# Substitutions in a minibinder against CTP synthase

A phenylalanine on a helix, with arginines and histidines nearby, marks this site on CTP synthase from Bifidobacterium moraviense. The binder is a helical design of 64 residues. All structures and binding effects described here are computed, and none has been tested by experiment.

Target sequence, possibly one domain of the enzyme: MWTRRSNGLKSLRRRVADGSLIAVRPDMFARREYWDALGYRERIMHTLRAVTARHPNWILCCISAATVWGLSETYALHEFVHVAIDGHSRTRDRGYYRFHYVANVRGELRDGVLVTPLLQTVFDCIRMLPFPEALAICDAALRDLHLDSGDLARFIDEKAGHKGVRRARIVAHHADPRSENGGESIARA

Starting binder: MEEIEEYRKELSELLEEFLDTDPGEDPEKDKELKRKMKKLVAKLEESGTGPGPYSRIFDFVLNN

Backbone model:
Amino acid sequence: MWTRRSNGLKSLRRRVADGSLIAVRPDMFARREYWDALGYRERIMHTLRAVTARHPNWILCCISAATVWGLSETYALHEFVHVAIDGHSRTRDRGYYRFHYVANVRGELRDGVLVTPLLQTVFDCIRMLPFPEALAICDAALRDLHLDSGDLARFIDEKAGHKGVRRARIVAHHADPRSENGGESIARA
Amino acid sequence: MEEIEEYRKELSELLEEFLDTDPGEDPEKDKELKRKMKKLVAKLEESGTGPGPYSRIFDFVLNN
Repeated sequence: MWTRRSNGLKSLRRRVADGSLIAVRPDMFARREYWDALGYRERIMHTLRAVTARHPNWILCCISAATVWGLSETYALHEFVHVAIDGHSRTRDRGYYRFHYVANVRGELRDGVLVTPLLQTVFDCIRMLPFPEALAICDAALRDLHLDSGDLARFIDEKAGHKGVRRARIVAHHADPRSENGGESIARA
Repeated sequence: MEEIEEYRKELSELLEEFLDTDPGEDPEKDKELKRKMKKLVAKLEESGTGPGPYSRIFDFVLNN
């Protein structure tokens, strides 16, 4: 995977123009053959690792964190990288980044990406995403990571008064670990 | 058939609008959204097709 270097940028841009490289982002390049051979999750994971390498104090959240936890099955939602911020930040959305307030945010390193812990990740996804996508992520957490539904419900109860808690409660109440994939969850929803 | 799908789409949109608010934030909006959803559910039930894939969710939302 390639990262931007100031002394090599002209060479990298020429190689994008001749097709040997692909510009994944303005400051991130990859060999075209390598990148094209990757699955969608692998491409997202490479992108997120590059973000953590460039911004080691950023804690990724929502769908970005859900991908790292293996919970995201809806790849169309990954146009942006989602970053958790606390109440002291005045950072605004820009470029490929979307910033979200997350109270008392703490990160953990998983697969080379600094992300919100599992319960926080699920809560942020189910409170912020449209109902079908939220339900799919919640189902996957219960099914694939064996998240206890009681633990999730208690976590949501502790978040009373936070933005999106109604959505989170309803999603968590209707989540079903027997759902086979995100397509089934979306149809059920 | 087109009319039934339109009702289900409208019902789904009302659910999303309801979920975009939190308890106590806008009680009059909550009341109005529940009223509209209940009316659409009744129309879909009269047609013999029901509210669709969200039926348990609407039962929960409208009764709580």

Each mutant is made from and compared with the baseline, the best design so far. Residues numbered up to 64 here are the binder's, and those above 100 are the target's.

1. Which way does binding move for the E16Y+D22M mutant? Predicted binding deteriorates sharply. In the starting binder, E16 rests against target P130, hydrogen-bonds to the F131 backbone and forms a salt bridge with R167. D22, in the loop after the first helix, hydrogen-bonds to the backbone of G164, V165 and R166. The mutant has no reliable bound structure, plausibly because tyrosine and methionine cannot stand in for these carboxylates. The baseline stays.

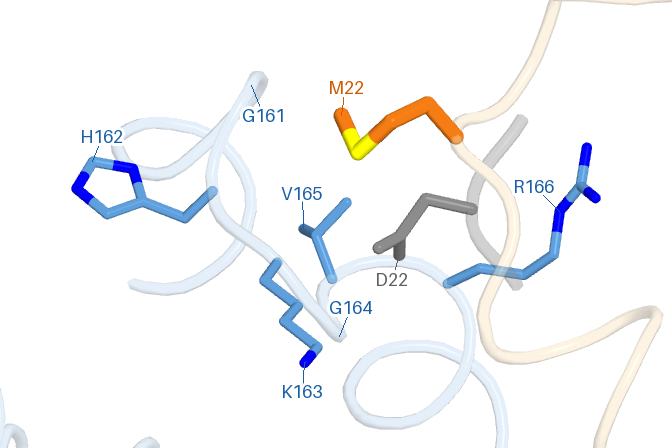
D22M is shown near target G164, V165 and R166, with the old side chain gray, the new one orange and target residues blue. These views use one predicted model apiece and draw its polar contacts as dashes; the discussion ignores those that don't recur across predictions.

2. Is E16R+E25K deleterious to binding? Yes, strongly so in the prediction, and both are dropped. Loop residue E25 only grazes target K163, whereas E16 pairs with R167. Reversing both charges probably sets up repulsion from this basic surface, although the mutant cannot be placed with enough certainty to tell.

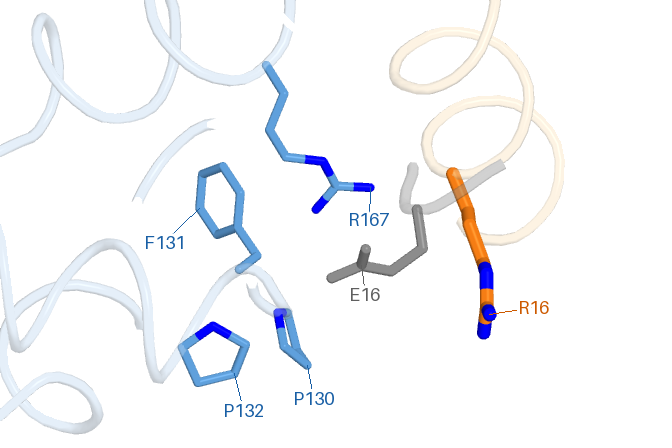
E16R is shown with target P130, F131, P132 and R167.

3. Does L19F+R56N make the binder less effective? Yes, it is predicted to be far less effective, so neither is kept. L19, on the first helix, nestles among target F131, R167 and I170, while R56, on the third, only brushes H174. No dependable complex emerges. A rigid ring may fit poorly in the leucine's space, but its effect is not isolated.

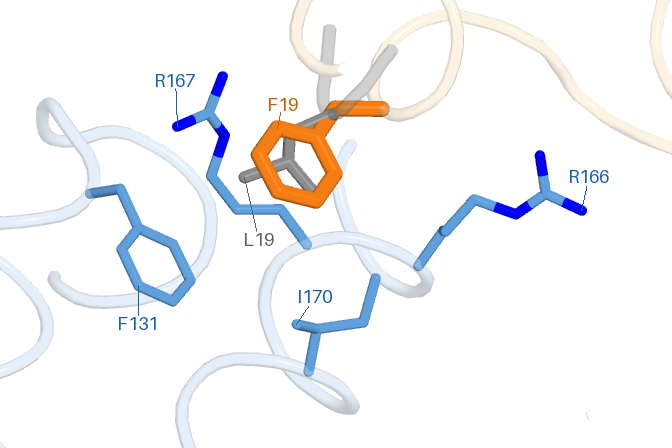
L19F is shown among target F131, R166, R167 and I170.

4. How does predicted affinity change with F18E+P53D? It holds about steady, and the baseline stays. Binder position 18 keeps its backbone hydrogen bond to target R166 and trades packing for a salt bridge, while loop residue D53 lands near the like-charged E184. Elsewhere, binder L15 gains packing against F131 and T21 loses its bond to R166. Gains and losses may cancel.

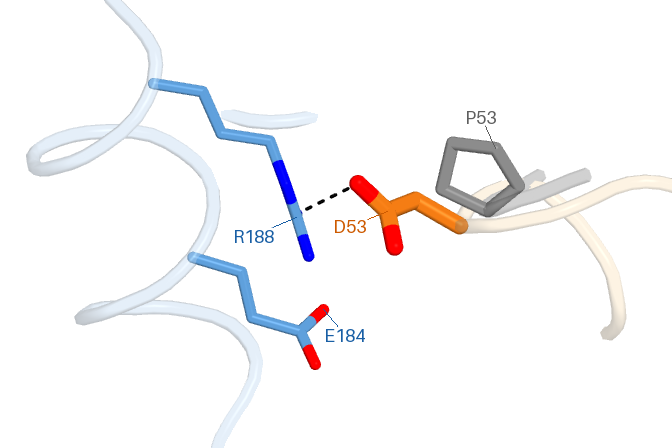
P53D is shown near target E184 and R188, with the old binder laid onto the new pose.

5. In which direction, if any, does I57V shift binding? Predicted binding improves greatly, and this mutant becomes the baseline. On the third helix, both isoleucine and valine lie against target F131 and H174. Valine keeps a branched, nonpolar shape with one carbon fewer and may fit more easily, but the unchanged contacts do not explain so large a gain.

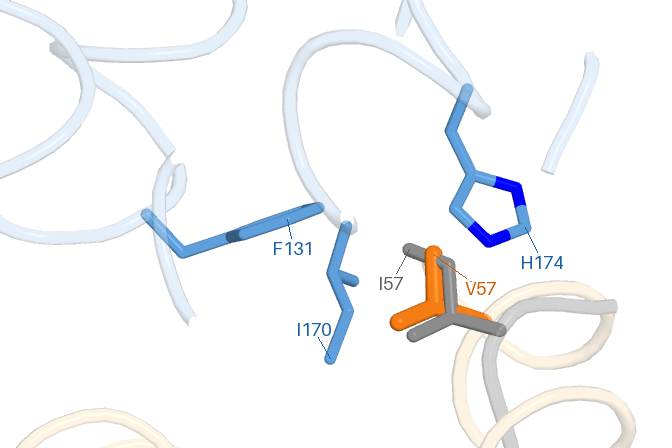
I57V is shown with target F131, I170 and H174.

6. Is F60Y harmful to binding? No, it is predicted to be roughly neutral, and F60 stays. Either ring, projecting from the third helix, leans on target H173 and H174. The added hydroxyl appears to bring neither a useful bond nor an obstacle.

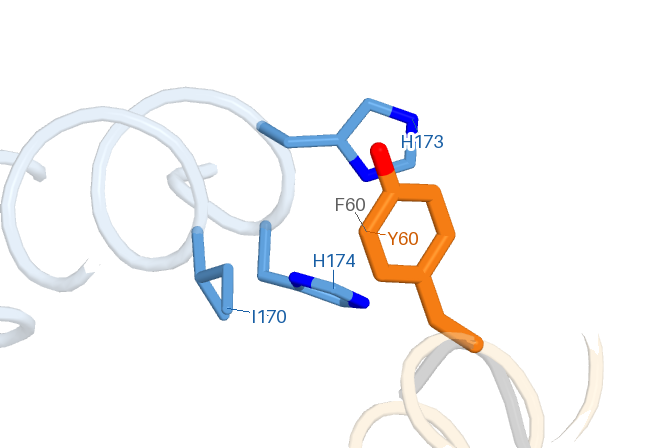
F60Y is shown beside target I170, H173 and H174.

7. Does E16Q+L19K leave the binder less effective? Yes, much less by prediction, and the pair is discarded. Glutamine removes the charge that E16 offers target R167, and lysine puts a positive charge where L19 meets F131, R167 and I170. Either could be costly, but the mutant's position on the target is too uncertain to trace new contacts.

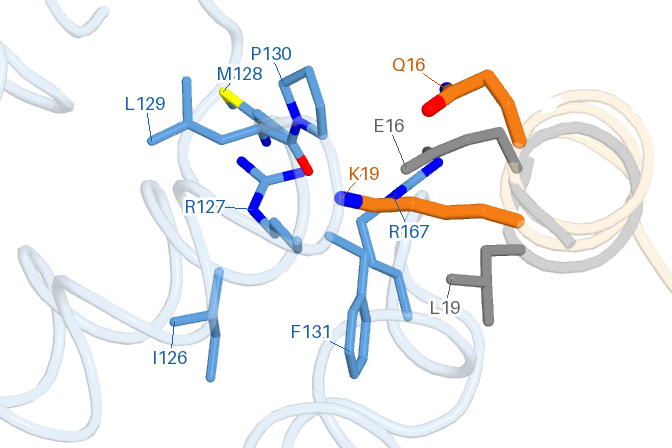
E16Q+L19K is laid onto the earlier design's pose near target P130, F131 and R167.

8. What happens to predicted affinity with Y54F+F60A? It falls, so the baseline stands. In the loop, F54 retains the tyrosine's contacts with target F131 and P132 and adds I186. A60, however, scarcely reaches H174, where the ring covered both H173 and H174. That lost packing is the likelier cause, though the two are not tested apart.

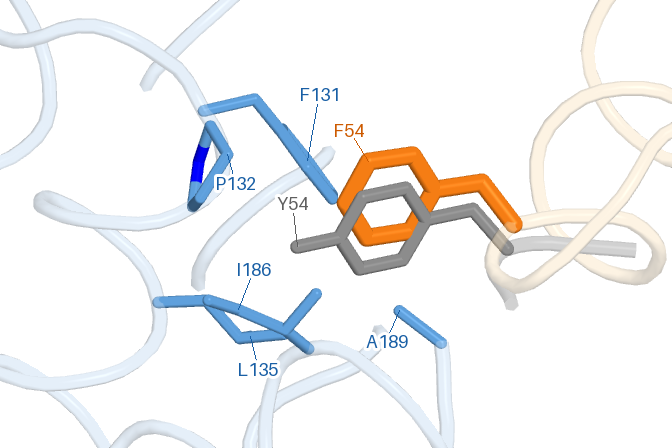
Y54F is shown with target F131, P132, L135, I186 and A189.

9. Which way does binding go for the D22E mutant? There is no clear predicted change, and D22 is retained. Glutamate no longer lies against target K163 but still hydrogen-bonds to the backbone of G164, V165 and R166. Backbone NH groups at the start of a helix commonly welcome a carboxylate, and this spot seems to accept either length.

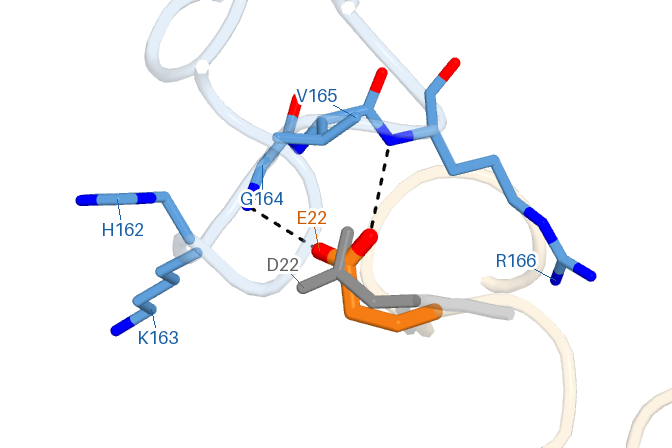
D22E is shown beside target K163, G164, V165 and R166.

10. Is R56E deleterious to binding? No, it is computed to be about neutral, leaving the baseline as it is. Binder R56 now touches target R188 and bonds to its backbone, at the price of bringing like charges together. E56 gives up all of this and merely skims H174, so the lost contact and the relieved repulsion may balance.

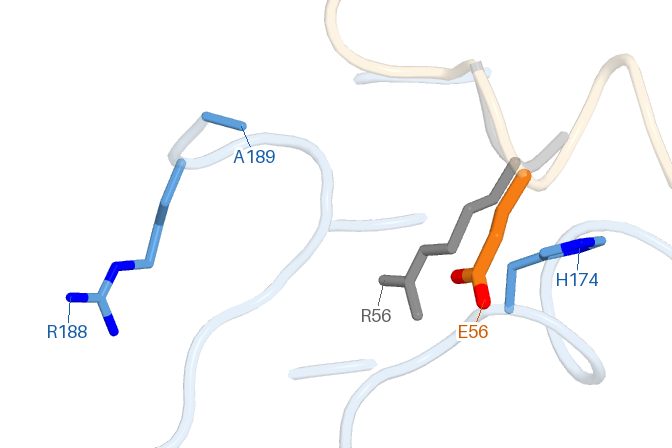
R56E is shown with target H174, R188 and A189.

11. Does E16D+D20N render the binder less effective? Yes, it is expected to bind far less well, and neither is adopted. The shorter D16 keeps the salt bridge to target R167 but loses the P130 contact and the F131 backbone bond. One helical turn along, N20 replaces a salt bridge to R167 with a hydrogen bond. Reach at 16, charge at 20 or both seem to matter.

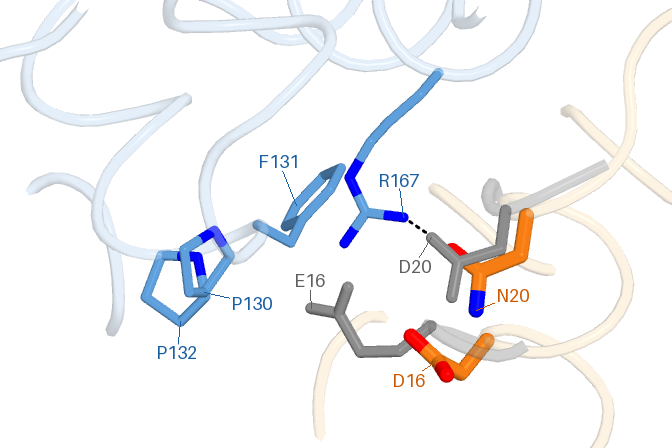
E16D+D20N is shown with target P130, F131, P132 and R167.

12. How does predicted affinity respond to D20A+R56L? It falls steeply, and the baseline stays. A20 loses the salt bridge to target R167 and a backbone hydrogen bond to K163, while L56 lets go of R188. Since R56E sheds the R188 contacts without evident cost, losing D20 is the more probable cause.

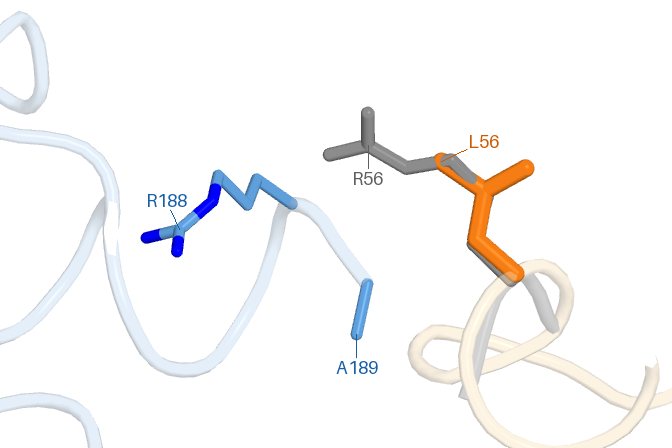
R56L is shown beside target R188 and A189.

13. In which direction does D22S+V57T move binding? Modeled binding deteriorates greatly, and both are set aside. S22 loses the backbone bonds to target G164, V165 and R166. T57 still meets F131 and H174, but brings a hydroxyl to a contact made by a nonpolar side chain. Either may contribute, and a new backbone bond between binder L19 and target R167 does not appear to compensate.

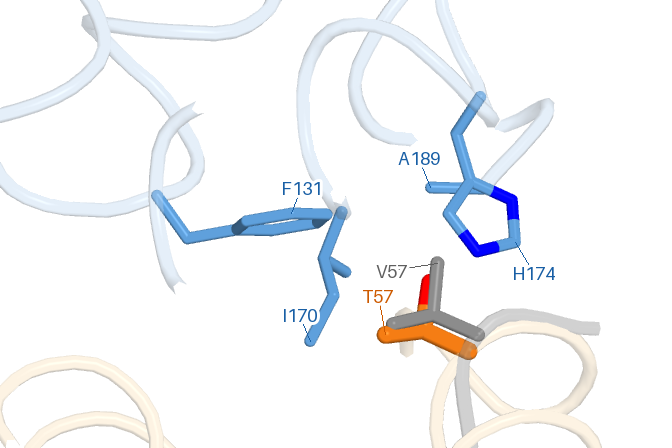
V57T is shown with target F131, I170, H174 and A189.

14. Is T21Q+P23D detrimental to binding? No, it is predicted to be advantageous, and both join V57 in the baseline. In the binder's first loop, Q21 gives up the threonine's hydrogen bond to target R166. Where proline only rested against R166, D23 forms salt bridges with R166 and R169. The added charge pairing plausibly outweighs the lost bond, though neither substitution is tested alone.

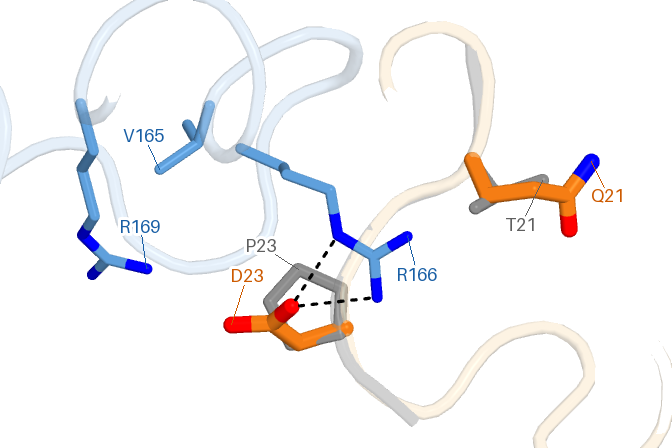
T21Q+P23D is shown near target V165, R166 and R169.

15. Does L19Y+R56E make the binder less effective? Yes, far less in the prediction, with no trustworthy bound structure, so the baseline holds. R56 is peripheral here, and R56E alone is neutral in an earlier baseline. That points to tyrosine fitting poorly where leucine sits among target F131, R167 and I170, in line with the mutants carrying phenylalanine or lysine there.

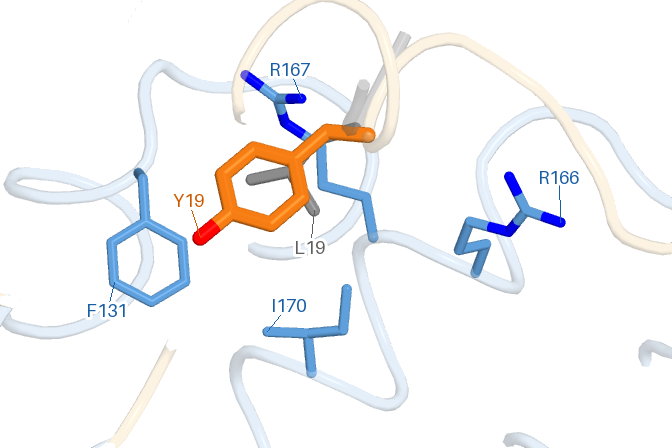
L19Y is shown among target F131, R166, R167 and I170.

16. What does E16F do to predicted affinity? It falls sharply, and E16 stays. The ring settles against target F131 and P132, but the P130 contact, the F131 backbone bond and the R167 salt bridge disappear. Nonpolar contact apparently cannot replace the glutamate's polar bonds.

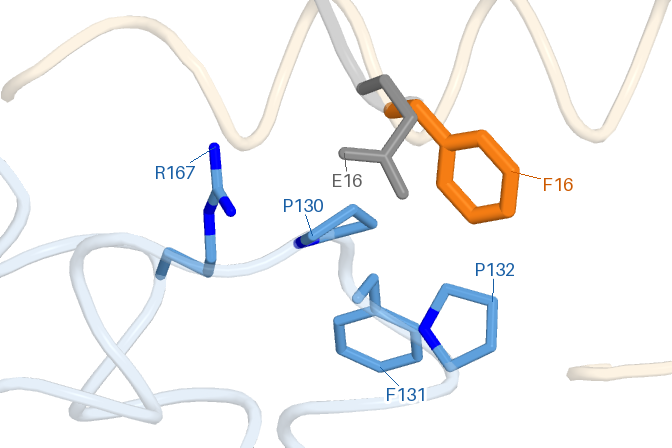
E16F is shown with target P130, F131, P132 and R167.

The best design overall carries T21Q+P23D+I57V. Its interface is modeled with confidence, and it is predicted to bind far better than the starting binder.

Final sequence: MEEIEEYRKELSELLEEFLDQDDGEDPEKDKELKRKMKKLVAKLEESGTGPGPYSRVFDFVLNN

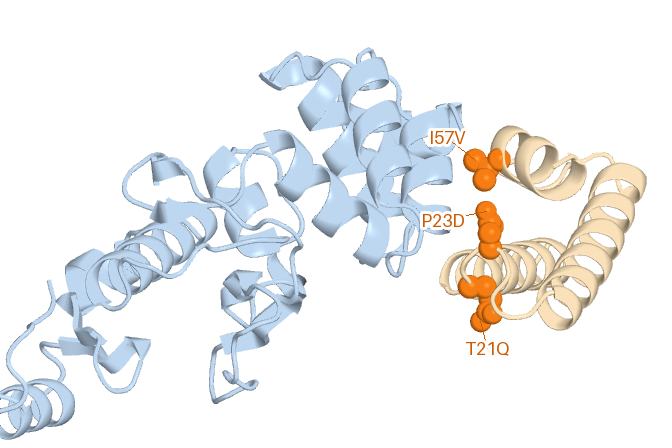
The final complex is shown with the target pale blue, the binder pale orange and the side chains of T21Q, P23D and I57V as orange spheres.

What does this target want from a binder? The predictions favor acidic side chains facing its arginines: binder E16 and D20 at target R167, D23 between R166 and R169, and D30 at R166. Glutamate at 16 also reaches the F131 backbone, while either aspartate or glutamate at 22 suits the backbone of G164 to R166.

Around target F131, they favor leucine at binder position 19 and the compact valine at 57, alongside an aromatic ring at 54. Phenylalanine or tyrosine at 60 covers H173 and H174, and position 56 looks more tolerant. The predictions argue against replacing E16 and, on the less direct evidence of paired substitutions, against removing the charges at 20 or 22, placing a ring or a positive charge at 19, making 57 polar or trimming 60 to alanine.